Mutational series of a minibinder against a Pasteurellaceae adhesin

The target is an adhesin from Pasteurellaceae, or possibly one domain of it.

Target sequence: MRKLTIFALTALCVTPVLAASNDVIFSCTAINGSPIEVKKVGNDYQFKYGKTVFKNAIKDVLQNPNSYIATGSGFITSSLALRNKGYSYIIQFIQPRNAPINIDDPNLYIEKDDNMQTVKCDTSKSIFQKFDVKAMRPGP

Starting binder sequence: GTKTTTIEVKNEGYPPLAGKSPDEPSRFRVKANKPPGVKATITVKGKAILRRQEEEDSVMVTFDLKPGEEVEVTATADDENATLYVTASFRDR

Predicted starting complex, target first:
């Protein structure tokens, strides 16, 4: 009688923990639960909000008058604007100078003609930004 | 008491958006964020307000500037302890 020794092979499934990519320059979760993200893809910024996905050349984003870093008394205001199909998508937030890791009033504004929609980021969830401050103009 | 914040808003004459003349006015929006229940007003020195919008936590105004124009924009809240953020946006007309 041959002894059959069955070794149970334990498959080590290492599920990668999703870490923030070096390419992500902004992310939040909207109050409605939809993610808002901007990431670098080659020479483009890719914007994503729900089913809306598009790219703008980084050069065009940085030349947009609504893309800026404004340093005021006690605050830093950051604004990044992209365009798609006649809409403007403007991400804005504020950082207190005495607590610059805090991100206050994070919003996405969606504008076309005279219509504006405000999409608030959920501040109870992670908010990430690493805008290229050196490449961005001062505010208006 | 009141809290007042003043900013300067300038039409820098950035490259025109598609199909626009460099001499055309640009439309600007200024938003003042405030706590709910605080009254706030925005004035633009020497300019007509084209649109005024009020929300629970903000006030917004819209006005036009010609290329090279610079205006003083003042936001005033009726609570001297209120946090009052003032931001400007350039709008493509």
């Amino acid at each position: 009688m041959r002894k059959l020794t069955i070794f149970a092979l334990t498959a080590l499934c290492v599920t990668p923990v999703l870490a923030a990519s070096n390419d992500v320059i902004f992310s939040c979760t909207a109050i409605n639960g939809s993610p808002i993200e901007v990431k670098k893809v080659g020479n483009d910024y890719q914007f994503k909000y729900g089913k809306t996905v598009f790219k703008n050349a980084i050069k065009d984003v940085l030349q947009n008058p609504n893309s800026y870093i404004a340093t005021g008394s006690g605050f830093i205001t950051s604004s990044l604007a992209l365009r798609n199909k006649g809409y403007s998508y403007i991400i804005q937030f504020i950082q207190p100078r005495n607590a610059p890791i805090n991100i206050d009033d994070p919003n996405l504004y969606i504008e076309k003609d005279d219509n504006m929609q405000t999409v608030k980021c959920d501040t109870s969830k992670s908010i990430f930004q690493k805008f290229d401050v050196k490449a961005m103009r001062p505010g208006p | 008491g009141t809290k007042t914040t003043t900013i300067e808003v300038k039409n820098e004459g950035y490259p025109p958006l598609a199909g626009k003349s460099p001499d055309e006015p640009s439309r600007f929006r200024v938003k003042a964020n405030k706590p709910p229940g605080v009254k706030a007003t925005i004035t633009v020195k020497g300019k007509a307000i084209l649109r005024r919008q009020e929300e629970e936590d903000s006030v917004m105004v819209t006005f036009d500037l010609k290329p090279g124009e610079e205006v003083e924009v003042t936001a005033t809240a009726d609570d001297e302890n209120a946090t009052l953020y003032v931001t400007a946006s350039f709008r493509d007309r």

All structures and changes in binding described here come from prediction, not from experiment.

The first variant carries Tyr85Ile. In the starting design, which serves as parent, this strand tyrosine rests against target Phe75 and Ile94 and hydrogen-bonds to Asp104. The variant is predicted to bind worse. Its pose is uncertain, but isoleucine has neither the ring nor the hydroxyl that probably suit this partly apolar, partly acidic patch.

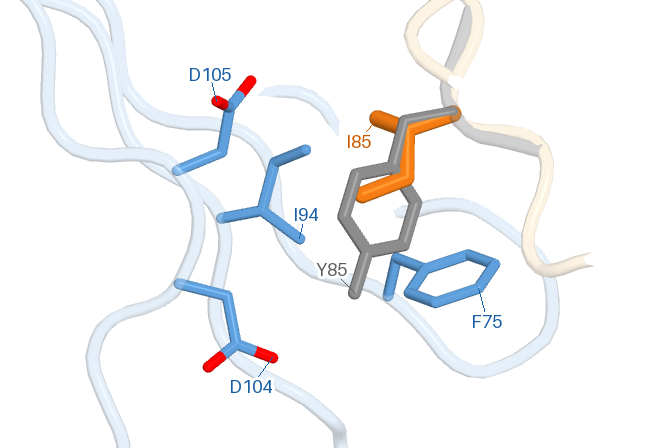
Tyr85Ile overlaid on the parent pose, with the old side chain gray, the new one orange and target Phe75, Ile94, Asp104 and Asp105 blue. The close-ups each come from a single predicted structure, whose polar contacts are dashed; some don't hold up in repeat predictions, and the text doesn't count them.

Tyr14Pro replaces a loop residue that lies against target Pro65 and Arg137. Computed binding goes down sharply, and the complex cannot be modelled reliably. Proline may both forfeit the aromatic packing and distort the loop.

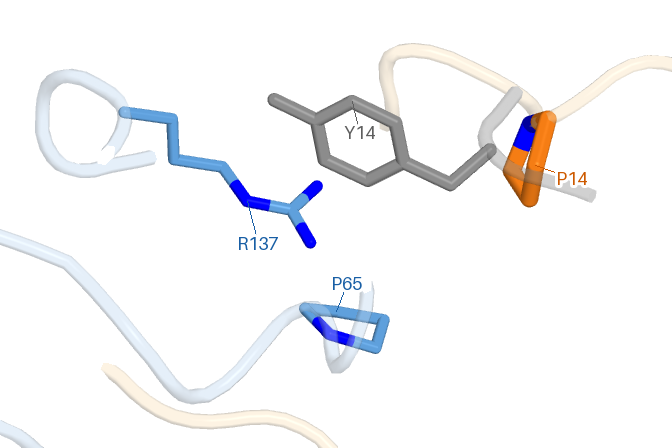
Tyr14Pro overlaid on the parent pose, beside target Pro65 and Arg137.

Met60Gln alters a strand methionine in contact with target Met116. The mutation is predicted to be deleterious. No dependable pose emerges, though a polar amide is plausibly a poorer partner for the target's methionine.

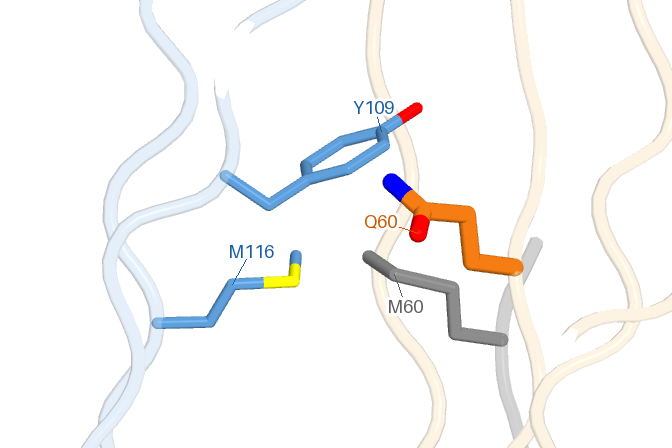
Met60Gln with target Tyr109 and Met116.

Lys31Glu reverses the charge of a strand residue hydrogen-bonded to target Tyr109. This variant is expected to be a much weaker binder. Its placement is unresolved, but repulsion from nearby target Asp105 could contribute.

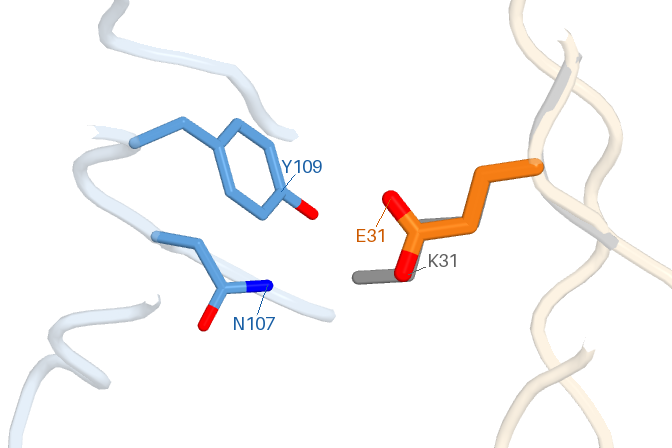
Lys31Glu overlaid on the parent pose, near target Asn107 and Tyr109.

Lys10Gly removes the side chain of a strand residue that shares a main-chain hydrogen bond with target Pro140. It is predicted to weaken binding, and the pose is uncertain. Since that bond needs no side chain, the cost may come from glycine loosening the strand.

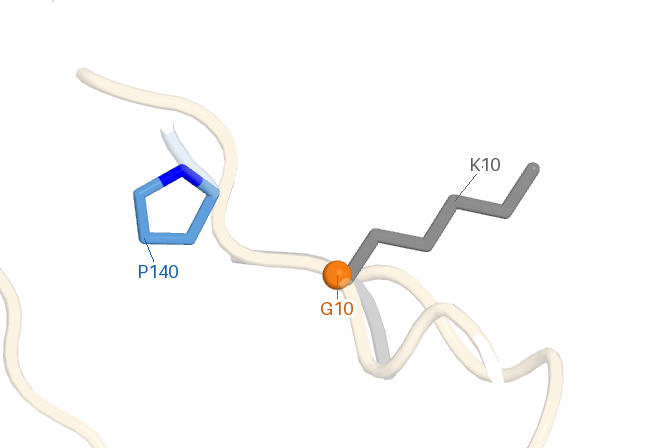
Lys10Gly beside target Pro140.

Arg51Lys changes a strand arginine that hydrogen-bonds to the backbone of target Asp114. Computed binding goes down, with no trustworthy model of the complex. The charge is conserved, so the reach or bonding geometry of the guanidinium group probably matters.

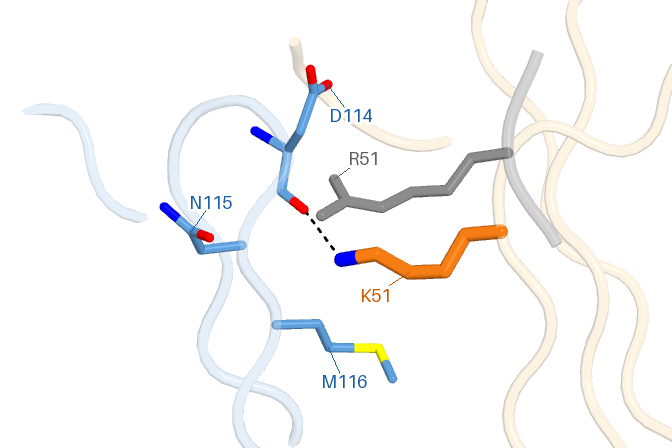
Arg51Lys with target Asp114, Asn115 and Met116.

Arg91Val replaces a loop arginine that forms salt bridges with target Glu111 and Asp114 and hydrogen-bonds to the backbone of Asp113. The variant is predicted to bind better and becomes the parent. Valine only grazes these residues and target Asn66. Elsewhere, binder Thr87 gains a hydrogen bond to target Thr77, while binder Tyr85 and Ser89 lose theirs to target Asp104 and Gln92. These contacts do not explain the gain.

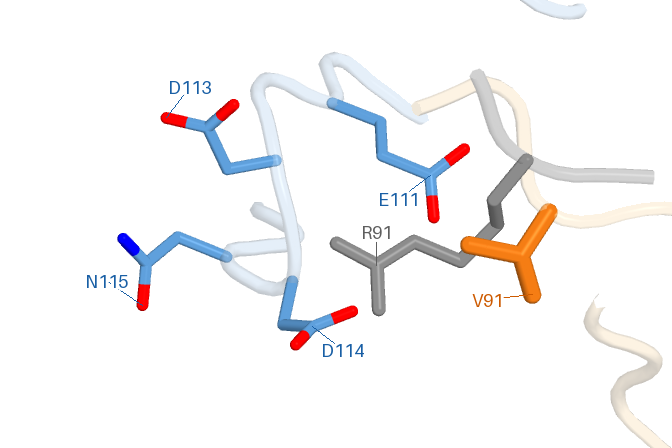
Arg91Val with target Glu111, Asp113 and Asp114.

Phe90Asn changes a strand residue that leans on target Pro65 and bonds through its backbone to Asn66. It is predicted to be strongly deleterious. The pose is unresolved, but a small polar side chain presumably cannot reproduce the packing of an aromatic ring against proline.

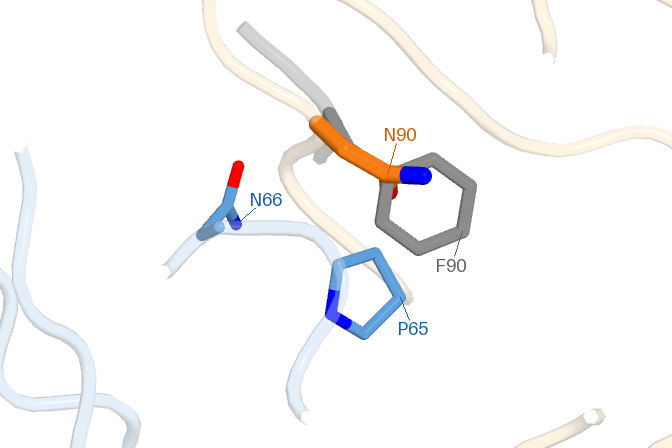
Phe90Asn with target Pro65 and Asn66.

Arg93Lys alters the binder's C-terminal residue, which just brushes target Asp114. The variant is expected to be a weaker binder. Lysine makes no persistent contact with the target, although losing so marginal an interaction hardly accounts for the result.

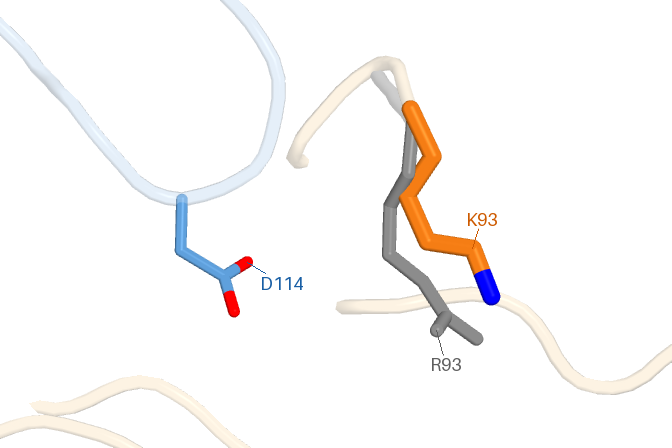
Arg93Lys near target Asp114.

Tyr85Arg replaces the tyrosine that, in the current parent, still rests against target Phe75 and Ile94. It is predicted to weaken binding. Arginine keeps the Ile94 contact and pairs with target Asp105, but leaves Phe75, and binder Lys31 loses its own salt bridge to Asp105. Together with Tyr85Ile, this suggests that the site prefers an aromatic ring.

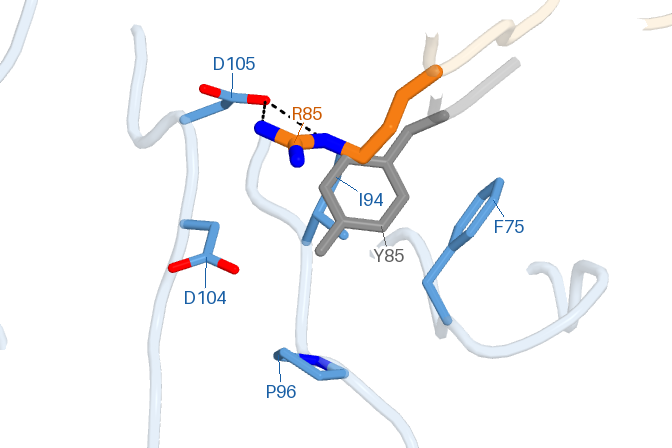
Tyr85Arg with target Phe75, Ile94, Asp104 and Asp105.

Tyr14Pro recurs in the Val91 parent, where the tyrosine only skims target Arg137 and Pro140. The variant is predicted to bind worse. Proline holds no lasting contact with the target. The penalty is milder than before, perhaps because the tyrosine has less packing to lose.

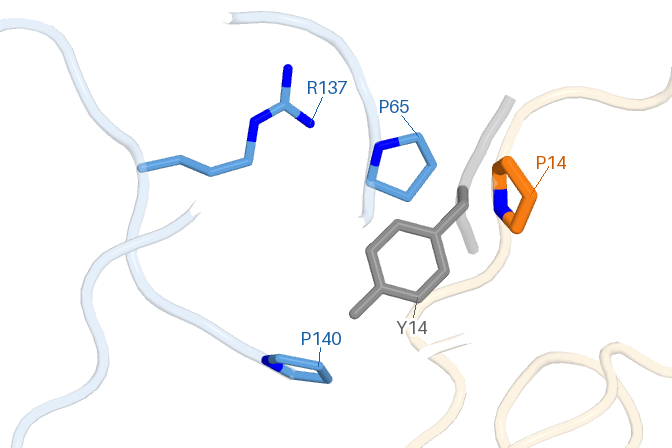
Tyr14Pro with target Pro65, Arg137 and Pro140.

Lys31Arg exchanges a lysine that now forms a salt bridge with target Asp105 as well as a hydrogen bond to Tyr109. Computed binding goes up substantially, and the mutation is carried forward. Arginine gives up the salt bridge but both bonds to Tyr109 and lies against it, as its flat guanidinium group is well shaped to do. This probably helps, as may restored hydrogen bonds from binder Lys10 and Tyr85 to target Pro140 and Asp104.

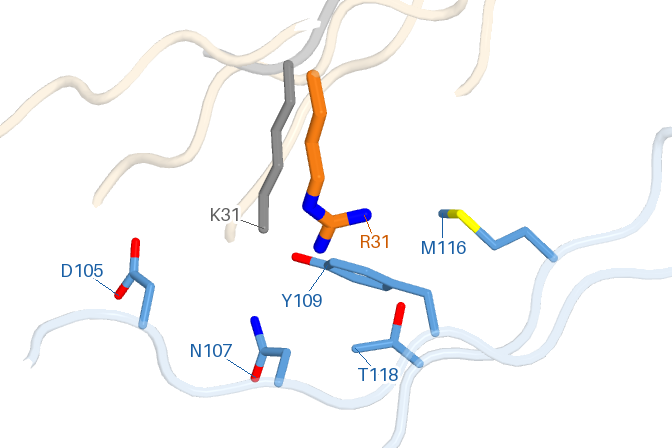
Lys31Arg with target Asp105, Tyr109 and Thr118.

Arg29Ala truncates a strand residue that pairs with target Glu111 and lies along Met116. The mutation is predicted to be deleterious. Alanine reaches neither, and a new hydrogen bond from binder Gln53 to the backbone of target Met116 apparently cannot make up for the lost charge and length.

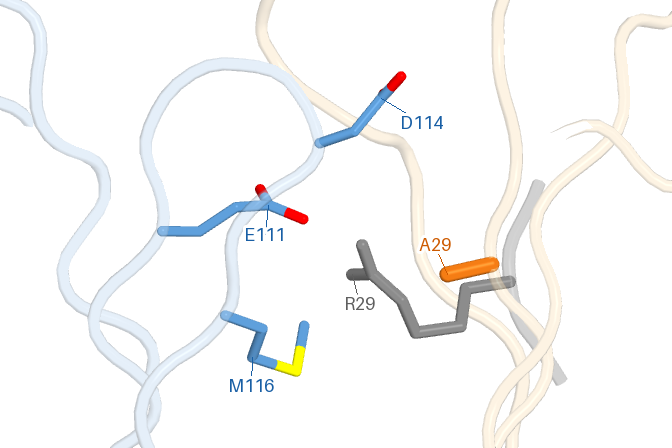
Arg29Ala with target Glu111, Asp114 and Met116.

Val91Ala shortens a loop residue that, in this parent, sits against target Asp114. The variant is predicted to bind much worse. Alanine makes only a glancing contact with target Glu111, and the hydrogen bonds rearrange: some form, while those from binder Lys10 and Thr87 to target Pro140 and Gln92 disappear. Valine's intermediate, branched shape may seat this loop better than either alanine or arginine does.

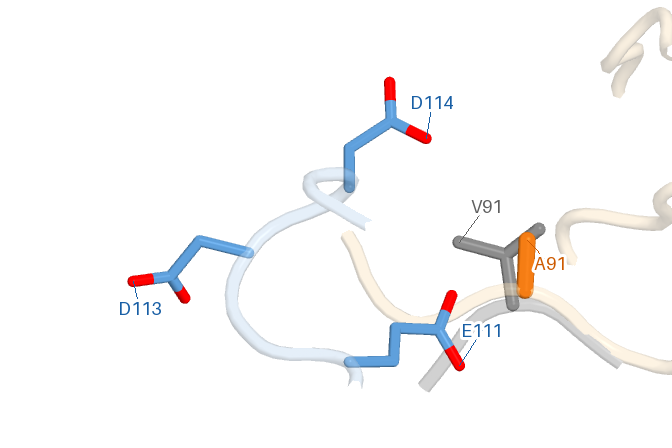
Val91Ala with target Glu111, Asp113 and Asp114.

Glu12Arg reverses the charge of a loop residue that has no stable contact with the target. It is predicted to be beneficial, and the variant becomes the parent. Arginine lies against target Pro138 and hydrogen-bonds to the backbone of Gly139. Binder Tyr14 gains a bond to the Pro138 backbone, while binder Lys10 loses its bond to target Pro140. The loop thus seems to hold the target's C-terminal tail more fully.

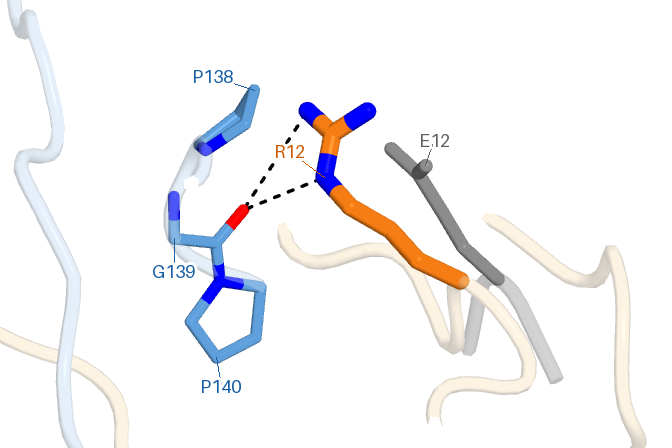
Glu12Arg with target Pro138, Gly139 and Pro140.

Ala88Leu enlarges a strand residue whose backbone hydrogen-bonds to target Tyr68. Computed binding goes down. Leucine keeps that bond and reaches target Pro140, but binder Phe28 loses contact with that proline, and binder Arg12 releases target Pro138 and Gly139. The added bulk probably displaces the tail.

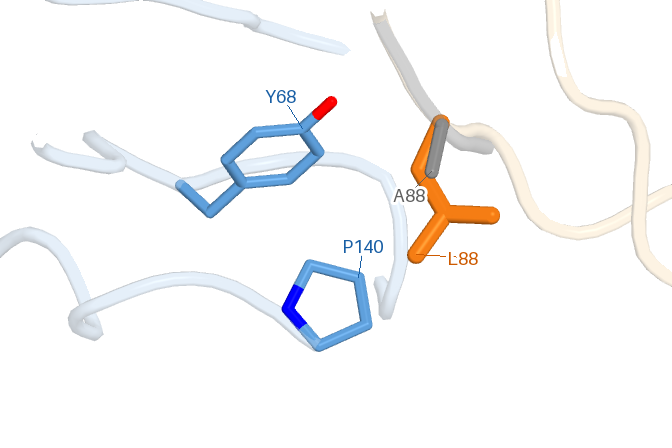
Ala88Leu with target Tyr68 and Pro140.

Arg31Tyr replaces the arginine that lies against target Tyr109 and hydrogen-bonds to it. The variant is expected to be a weaker binder. The new tyrosine touches target Met116 instead. A flat side chain alone therefore appears insufficient: of the residues tried here, only arginine combines planarity with positive charge.

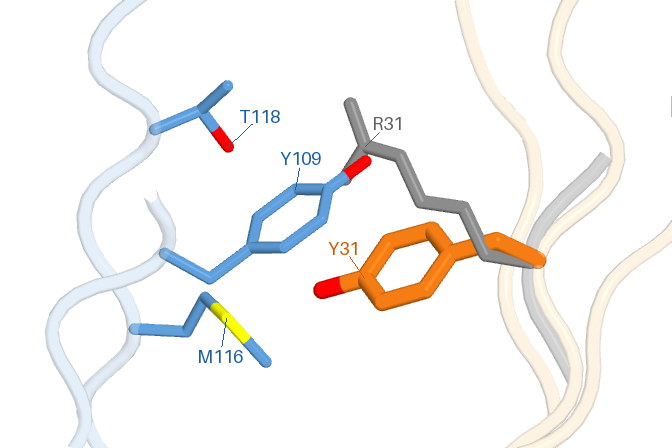
Arg31Tyr with target Tyr109, Met116 and Thr118.

Lys10Tyr changes a strand residue now in only faint contact with target Pro140. The mutation is predicted to be neutral, and the parent is retained. Tyrosine is just as peripheral. Given the earlier glycine result, this position may simply need a side chain that supports the strand.

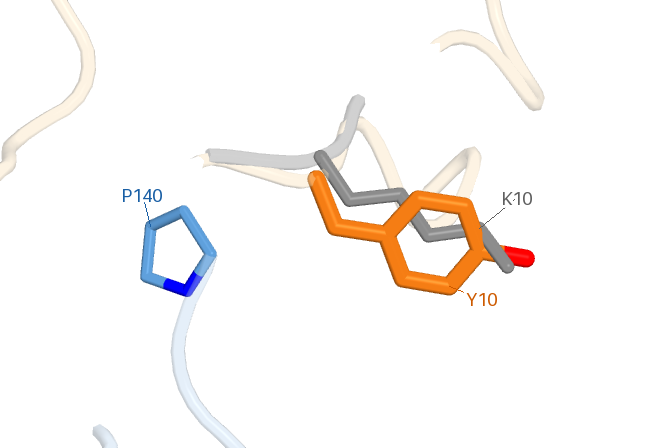
Lys10Tyr beside target Pro140.

Ser89Phe replaces a strand serine that scarcely reaches target Asn66 and Tyr68. It is predicted to strengthen binding and is kept. The ring settles among target Ile90, Gln92, Tyr109 and Met116. The backbone of binder Ala88 gains a hydrogen bond to Gln92, while binder Thr87 stops packing against it. Phenylalanine likely covers a largely apolar patch of the target's sheet that serine leaves open.

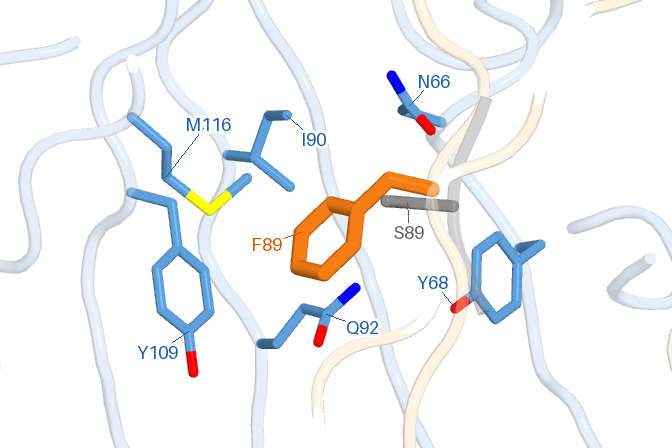
Ser89Phe with target Ile90, Gln92, Tyr109 and Met116.

The best design of the series carries Glu12Arg + Lys31Arg + Ser89Phe + Arg91Val. It is predicted to bind much better than the starting design, and its interface is modelled with confidence.

Final binder sequence: GTKTTTIEVKNRGYPPLAGKSPDEPSRFRVRANKPPGVKATITVKGKAILRRQEEEDSVMVTFDLKPGEEVEVTATADDENATLYVTAFFVDR

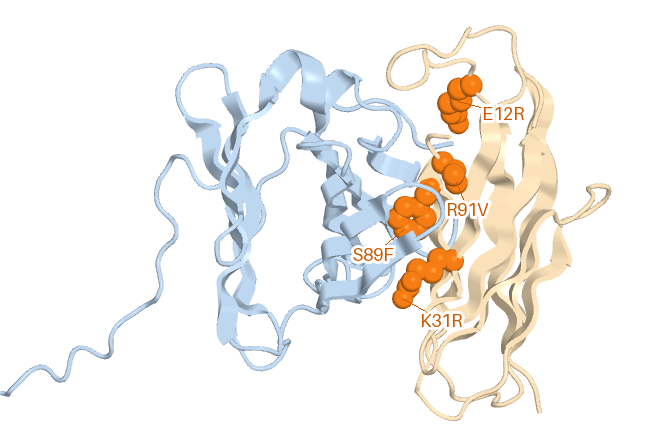
The whole final complex, with the target pale blue, the binder pale orange and the side chains that differ from the start as orange spheres.

Overall, the predictions favor a binder strand that bonds through its backbone to target Asn66, Tyr68 and Gln92 and presents aromatic side chains: Tyr85 against target Phe75 and Ile94, Phe89 against target Ile90, Tyr109 and Met116, and Phe90 against target Pro65. Around this core they favor arginines at binder positions 29, 31 and 51, facing target Glu111, Tyr109 and Asp114 respectively, with binder Arg12 and Tyr14 holding the target's tail. Among the residues tried, methionine suits binder position 60, valine 91 and arginine 93, and the result at 91 cautions that more salt bridges need not mean better predicted binding. The changes to avoid in the binder are negative charge at 31, proline at 14, glycine at 10, added bulk at 88, truncation to alanine at 29 or 91, and loss of the rings at 85 and 90.